The target is a TRM5/TYW2-type SAM-dependent methyltransferase domain protein from unclassified Candidatus Bathyarchaeota.

Target sequence: MQENVRLNRVYGKVIPILGDAKDVIEKRLCHVADRVLMPLPEKAFEYLPYALLTLKKAGGWIHYYDFEHAKKNENPIEKVKLKVAEKLGSLGTAFEIPYGSVVRTTGPNWYQIVLDIKTKF

Starting nanobody, numbered sequentially along the chain: QVQLVESGGGLVQAGASLRLSCAASGSTGSGLDNRMGWYRQAPGKQRELVAAIAAVYDRTNYADSVKGRFTISRDRAKNMVYLQMNSLKPEDTAVYYCNFQEWIDYKKYDSWGQGTQVTVSS

Computed backbone of the complex, before any changes:
């Protein structure tokens, strides 16, 4: 599977959110990106509003990584989708999540999930 | 924790306007992971969202029943949120509650004001 093909099809300014970037985003990176990469699963949920702030006002894409626990009868992709959708909805965002997949397992019943989130303003 | 105090309610005639205000104090957060809003509850009915304004982009959303008549806005410097209610109808009669909603540790938390009565007479 070629992850790079999807990245290459979403061209424009790409901003990765790496660690403690809240002040930098608020002061210097508002509305600058066509796409935001959130490669740090432990920070992604917290930084969702900052990813929205970084995107251009017309909208764009968020490449969202997370860790999720899922029991035998649970779908980890859907669990992450529901969690992210609830937060984006509460933030007043129009969005779709057309793609999600398991990147890898990280331990018993633990998964690294990626979502592609398309936002519209 | 956040404390919310509403004002501006009252009795008005149909077609009139009112402006509700909500003063927020306490730990309102410094991030974008929150929103403020107005809910209302008429006797015998469930509390319903009227309007909300998110910290990120000041994005607003409205109940269908108030679109075009009500406007939510905020003054970040004064920590105030407002609901301008125009073309009021008797069916807008309710107790109006200010709400502050924030996300902490993957959970959503709501704070509420005590409410202010709005009564619209025919």
């Amino acid at each position: 599977m070629q992850e790079n093909v999807r990245l290459n099809r979403v061209y424009g300014k790409v901003i990765p959110i790496l660690g403690d970037a809240k002040d930098v985003i608020e002061k210097r990176l508002c509305h600058v990106a066509d796409r935001v990469l959130m490669p740090l699963p432990e920070k992604a949920f917290e930084y969702l509003p900052y990813a929205l702030l970084t995107l251009k006002k017309a909208g764009g894409w968020i490449h969202y990584y997370d860790f999720e626990h899922a029991k035998k009868n649970e779908n980890p992709i859907e669990k992450v989708k529901l969690k992210v959708a609830e937060k984006l909805g509460s933030l007043g965002t129009a969005f779709e999540i057309p793609y999600g997949s398991v990147v890898r397992t990280t331990g018993p019943n633990w998964y690294q999930i990626v979502l592609d989130i398309k936002t519209k303003f | 924790q956040v404390q919310l105090v509403e004002s501006g309610g009252g009795l008005v005639q149909a077609g009139a306007s009112l402006r509700l205000s909500c003063a927020a104090s306490g730990s309102t957060g410094s991030g974008l992971d929150n929103r403020m809003g107005w809910y209302r509850q008429a006797p015998g009915k469930q509390r319903e969202l009227v309007a909300a304004i998110a910290a990120v982009y000041d994005r607003t959303n409205y109940a269908d029943s108030v679109k075009g008549r009500f406007t939510i806005s905020r003054d970040r410097a004064k920590n105030m949120v407002y609901l301008q209610m125009n073309s009021l109808k008797p069916e807008d009669t309710a107790v109006y509650y200010c709400n502050f909603q924030e996300w902490i540790d993957y959970k959503k938390y709501d704070s509420w004001g005590q409410g202010t009565q709005v009564t619209v007479s025919s």

The structures and binding effects described here may be plausible, but all are computed rather than measured.

## Candidate 1

The nanobody receives G31E, N34D, V56I and Y57L. G31 and N34 graze target Y50 and L91, respectively. V56 rests against target L52, L53 and L91, while Y57 hydrogen-bonds to target H31 and the backbone of L52, L53 and L55.

The ranking is essentially unchanged, and the starting design remains the parent sequence. E31 forms a salt bridge with target K22 and I56 keeps hydrophobic contacts, but L57 loses the tyrosine's hydrogen bonds. Gains and losses may cancel.

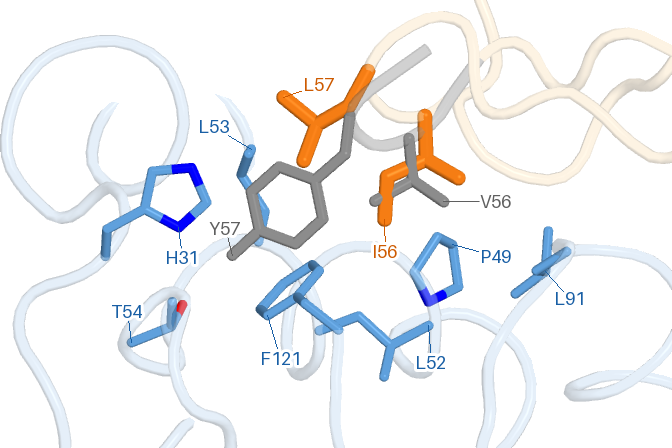
Y57L and V56I near target H31, L52 and L53, with old side chains gray, new ones orange and target residues blue. These views use one predicted model apiece and draw its polar contacts as dashes; the text counts only contacts that most of the models share.

## Candidate 2

N34L, V56E and Y106L alter the light contact with target L91, the valine among the target's leucines, and a CDR3 tyrosine lying against target F45 and K83.

This candidate ranks far lower, with no reliable docking. Burying a carboxylate among leucines is a plausible cost, though the mutations cannot be separated.

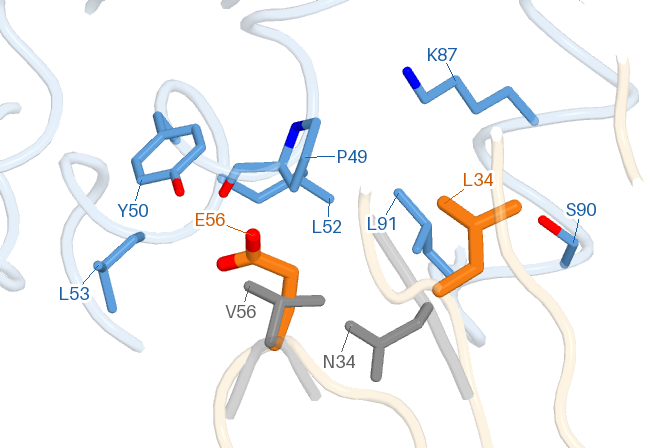
V56E and N34L, overlaid on the parent's pose, near target L52, L53 and L91.

## Candidate 3

Next come D33W, A54G and V56A. D33 forms a salt bridge with target K87, and A54 joins V56 against target L91.

The modelled interface deteriorates sharply, leaving no trustworthy pose. Removing a charge pair while shrinking hydrophobic side chains probably sacrifices too much.

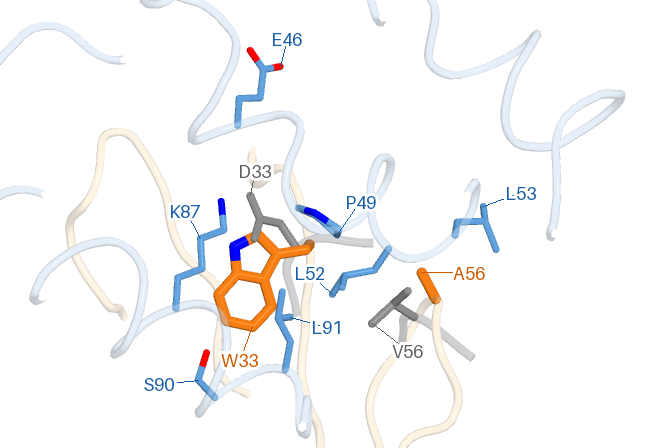
D33W and V56A, overlaid on the parent's pose, near target P49, L52 and K87.

## Candidate 4

Y106E alone replaces the ring lying against target F45 and K83.

It is predicted to improve binding and enters the parent sequence. E106 retains both contacts and adds a salt bridge with K83, which apparently outweighs the nearby negative charge of target D66.

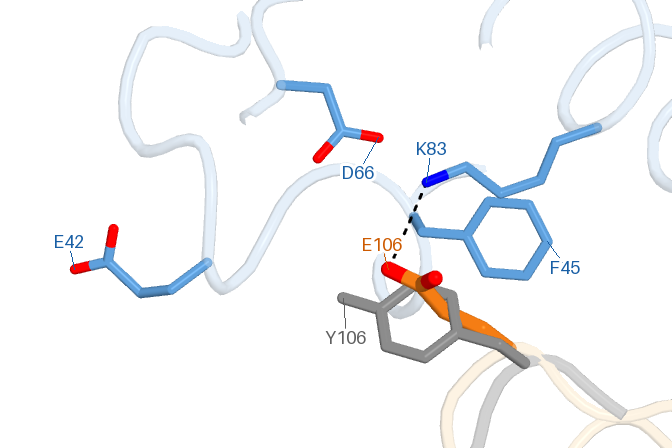
Y106E beside target F45, D66 and K83.

## Candidate 5

W103G removes a CDR3 side chain that contacts target F45, E86 and K87 and hydrogen-bonds to S90.

The ranking drops steeply, and the nanobody cannot be placed with confidence. Glycine likely leaves a gap where the broad indole sat, and may also loosen the loop.

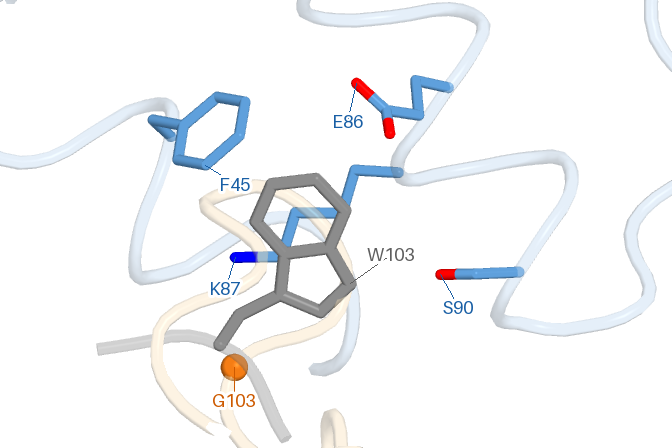
W103G, overlaid on the parent's pose, beside target F45, E86, K87 and S90.

## Candidate 6

V56M lengthens a CDR2 residue that, in the current parent model, rests against target P49.

The candidate ranks lower and is dropped. M56 reaches target L52 and L53 as well, but the nanobody's Y57 loses its hydrogen bond to the L53 backbone. A long, flexible side chain may disturb its neighbor, so extra contact need not help.

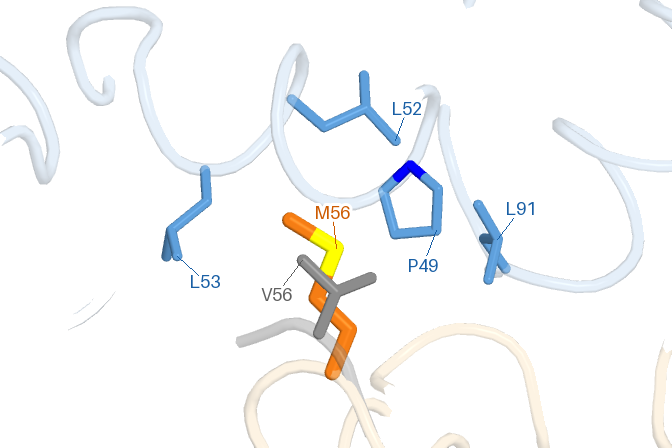
V56M among target P49, L52, L53 and L91.

## Candidate 7

N34D, R35Q and E106D come together. N34 brushes target L91, R35 leans on target S90, and E106 pairs with target K83.

Binding is predicted to be severely impaired, and no dependable pose emerges. Shorter side chains at 35 and 106 may reach their partners poorly, but neither is tested alone.

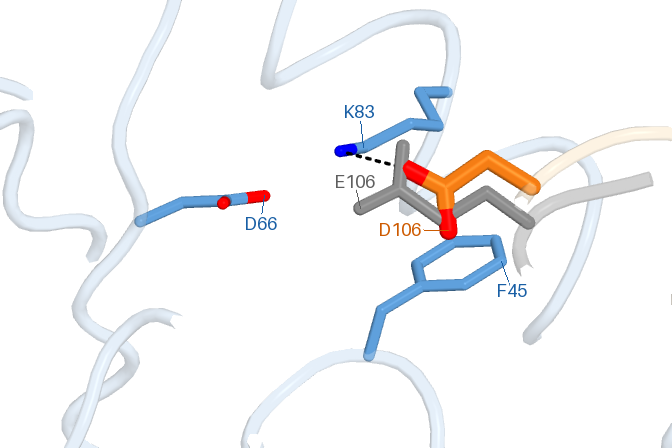
E106D near target F45, D66 and K83.

## Candidate 8

Y57R exchanges the tyrosine that contacts target H31 and L53, hydrogen-bonding to the former and to the latter's backbone.

The modelled interface improves, and R57 is carried forward. It keeps a hydrogen bond to H31, bonds to the target backbone at L52, L55 and K56, and touches F121. Arginine's long reach and hydrogen-bond donors probably suit these backbone carbonyls.

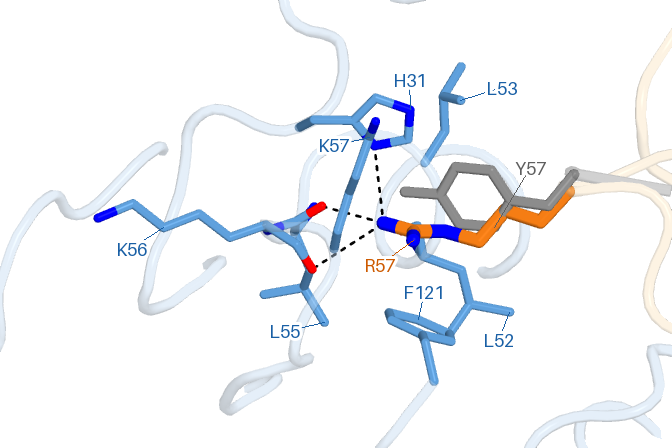
Y57R beside target H31, L52, L55, K56 and F121.

## Candidate 9

This candidate combines T28S, N34T, R57Y and E106D. T28 has no stable partner, N34 skims target L91, R57 engages target H31 and the nearby backbone, and E106 pairs with target K83.

It ranks far below the parent sequence. Y57 still hydrogen-bonds but gives up target K56 and F121, while D106 keeps the salt bridge yet makes less contact with K83. Undoing Y57R likely contributes, although the contacts hardly explain so large a drop.

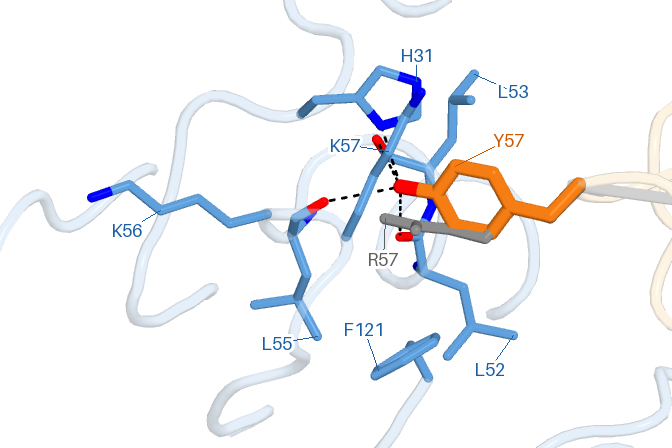
R57Y beside target H31, L55, K56 and F121.

## Candidate 10

Here the mutations are L32I, R57S, R59L and E106D. L32 nestles against target P49, Y50 and L53, and R59 contacts target F121 and hydrogen-bonds to the G92 backbone. R57 and E106 hold the partners just described.

The modelled interface deteriorates badly, with no credible placement. Serine probably cannot span arginine's backbone contacts, though any of these changes could contribute.

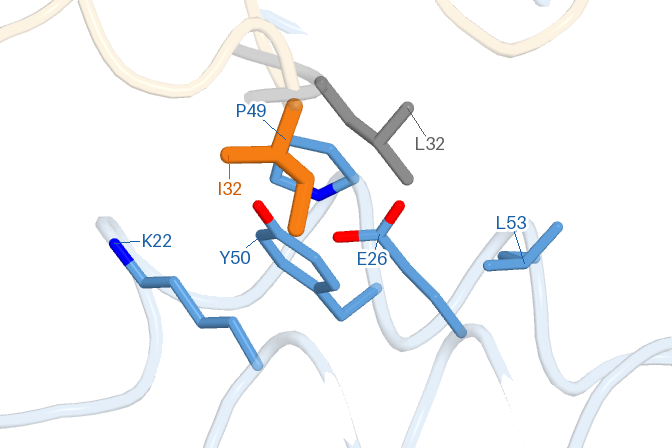
L32I, overlaid on the parent's pose, near target P49, Y50 and L53.

## Candidate 11

S30D and G31P alter CDR1 residues that only graze target E26 and Y50, respectively. K108R alters the CDR3 partner of target E86.

The combination ranks higher and becomes the parent sequence. D30 forms a salt bridge with target K22 and hydrogen-bonds to Y50, while R108 preserves the E86 salt bridge. P31 has no lasting contact but may stiffen the loop. D30 offers the clearest explanation, though its effect is not isolated.

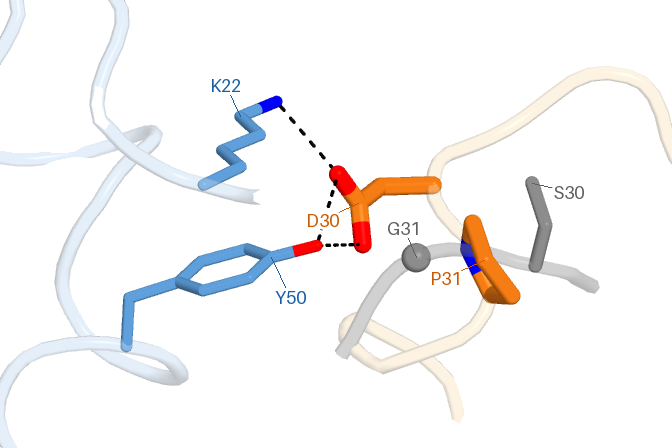
S30D and G31P near target K22 and Y50, with the old nanobody overlaid on the new pose.

## Candidate 12

N34Y, R57Y, R59I and R108K change the residues facing target L91, the backbone around L55, G92 and E86, respectively.

Predicted binding is strongly impaired. Y34 finds no stable partner, Y57 loses the target K56 backbone bond, and I59 loses the G92 bond while still touching G92 and F121. K108 keeps its salt bridge, but the nanobody's V56 leaves target L52 and L91. Losing R57 is again a suspect.

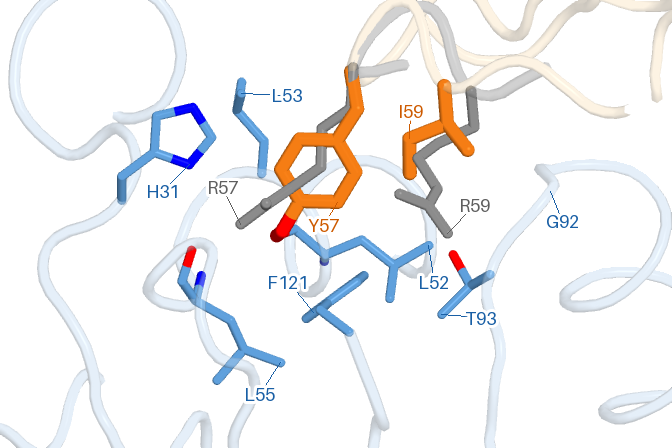
R57Y and R59I near target H31, L55, G92 and F121.

## Candidate 13

T28I, N34Y, R59I and Q101V are applied together. T28 has no regular contact, N34 and Q101 brush target L91 and S90, and R59 hydrogen-bonds to the target G92 backbone.

The modelled interface improves, and all four join the parent sequence. I59 lies against target G92 and F121, while I28, Y34 and V101 make little or no contact. Nanobody R35 gains a bond to the target S90 backbone as W103 loses its bond to that residue. These contacts do not clearly explain the gain. However, candidate 12 shared N34Y and R59I, suggesting that its drop involved reverting R57, R108 or both.

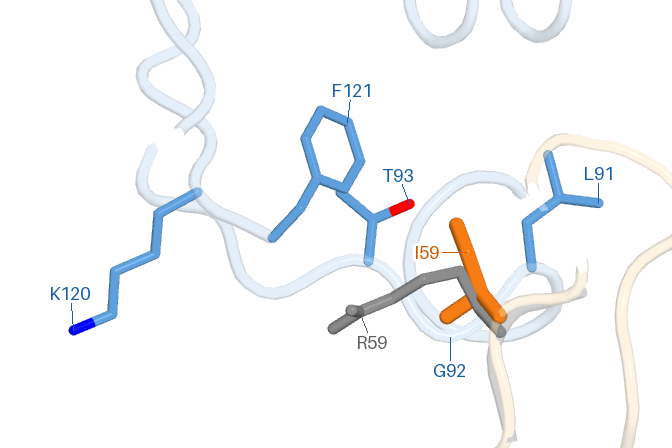
R59I beside target G92, T93 and F121.

## Candidate 14

R35Y replaces the CDR1 arginine that hydrogen-bonds to the target S90 backbone.

The candidate falls far down the ranking. Y35 touches S90 without that bond, suggesting that a rigid ring cannot substitute for arginine's flexible donor here.

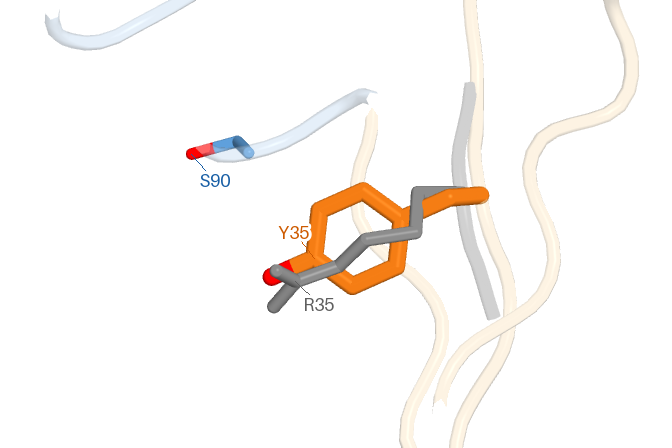
R35Y beside target S90.

## Candidate 15

Y34F, V56P, R57M and R108S are combined. Y34 skims target L91, and V56 contacts target P49, L52 and L53. R57 bonds to the target backbone at L52, L55 and K57, while R108 engages target E86 and S90.

The ranking is much lower, and the docking is unreliable. Methionine lacks arginine's donors, serine cannot form a salt bridge, and proline may distort CDR2, so several causes are possible.

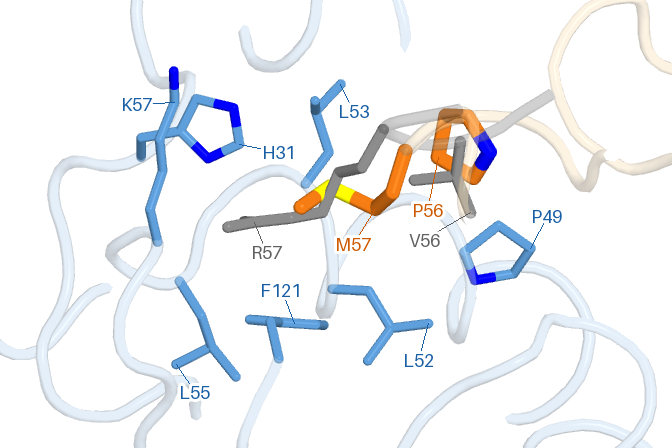
R57M and V56P near target L52, L53, L55 and F121.

## Candidate 16

D30Y, V56S and R108N replace the partners of target K22 and Y50, the P49/L52/L53 patch, and E86 and S90, respectively.

They are predicted to impair binding greatly, and no convincing pose remains. Removing salt bridges while placing a hydroxyl against a hydrophobic patch is the likely reason.

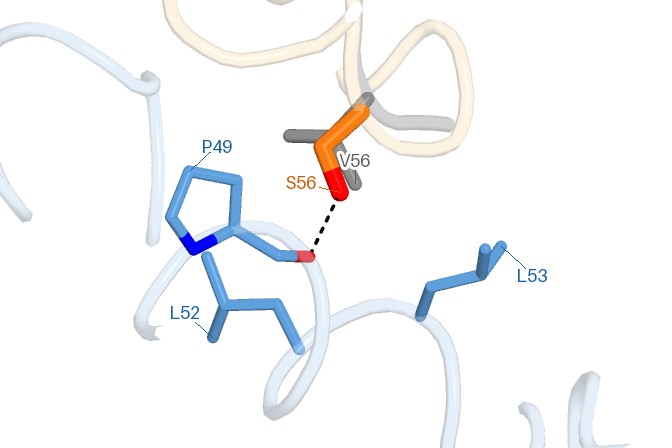
V56S near target P49, L52 and L53.

## What the target wants

The best design is candidate 13, which ranks far above the start and has a confidently predicted interface. It carries T28I, S30D, G31P, N34Y, Y57R, R59I, Q101V, Y106E and K108R.

Final sequence: QVQLVESGGGLVQAGASLRLSCAASGSIGDPLDYRMGWYRQAPGKQRELVAAIAAVRDITNYADSVKGRFTISRDRAKNMVYLQMNSLKPEDTAVYYCNFVEWIDEKRYDSWGQGTQVTVSS

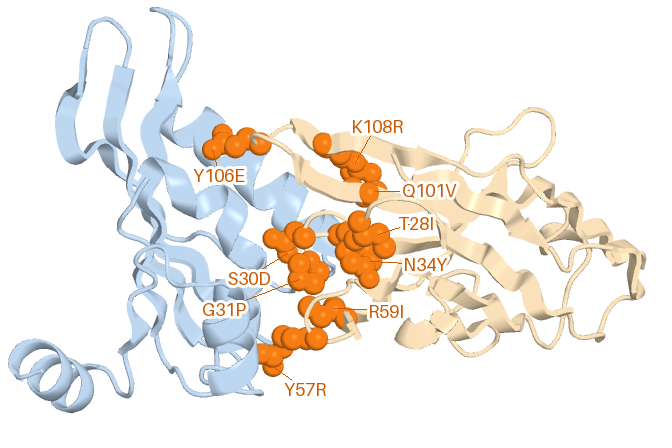
The final complex, with the target pale blue, the nanobody pale orange and mutated side chains as orange spheres.

The predictions favor hydrophobic contacts bordered by matched charges. Nanobody L32, A54 and a compact V56 cover target P49, Y50, L52, L53 and L91. Bulky W103 lies across target F45 and K87, while I59 suffices against G92 and F121.

Acidic nanobody residues at 30, 33 and 106 meet target K22, K87 and K83, and R108 meets target E86. Arginines at 35 and 57 supply hydrogen bonds to the target backbone. Single mutations give the firmest support for R35, V56, R57, W103 and E106.

The predictions argue against stripping W103, putting tyrosine at 35 or lengthening V56 to methionine. Polar residues at 56, aspartate at 106 and replacements for R57 also accompany large losses, although only in combination with other mutations.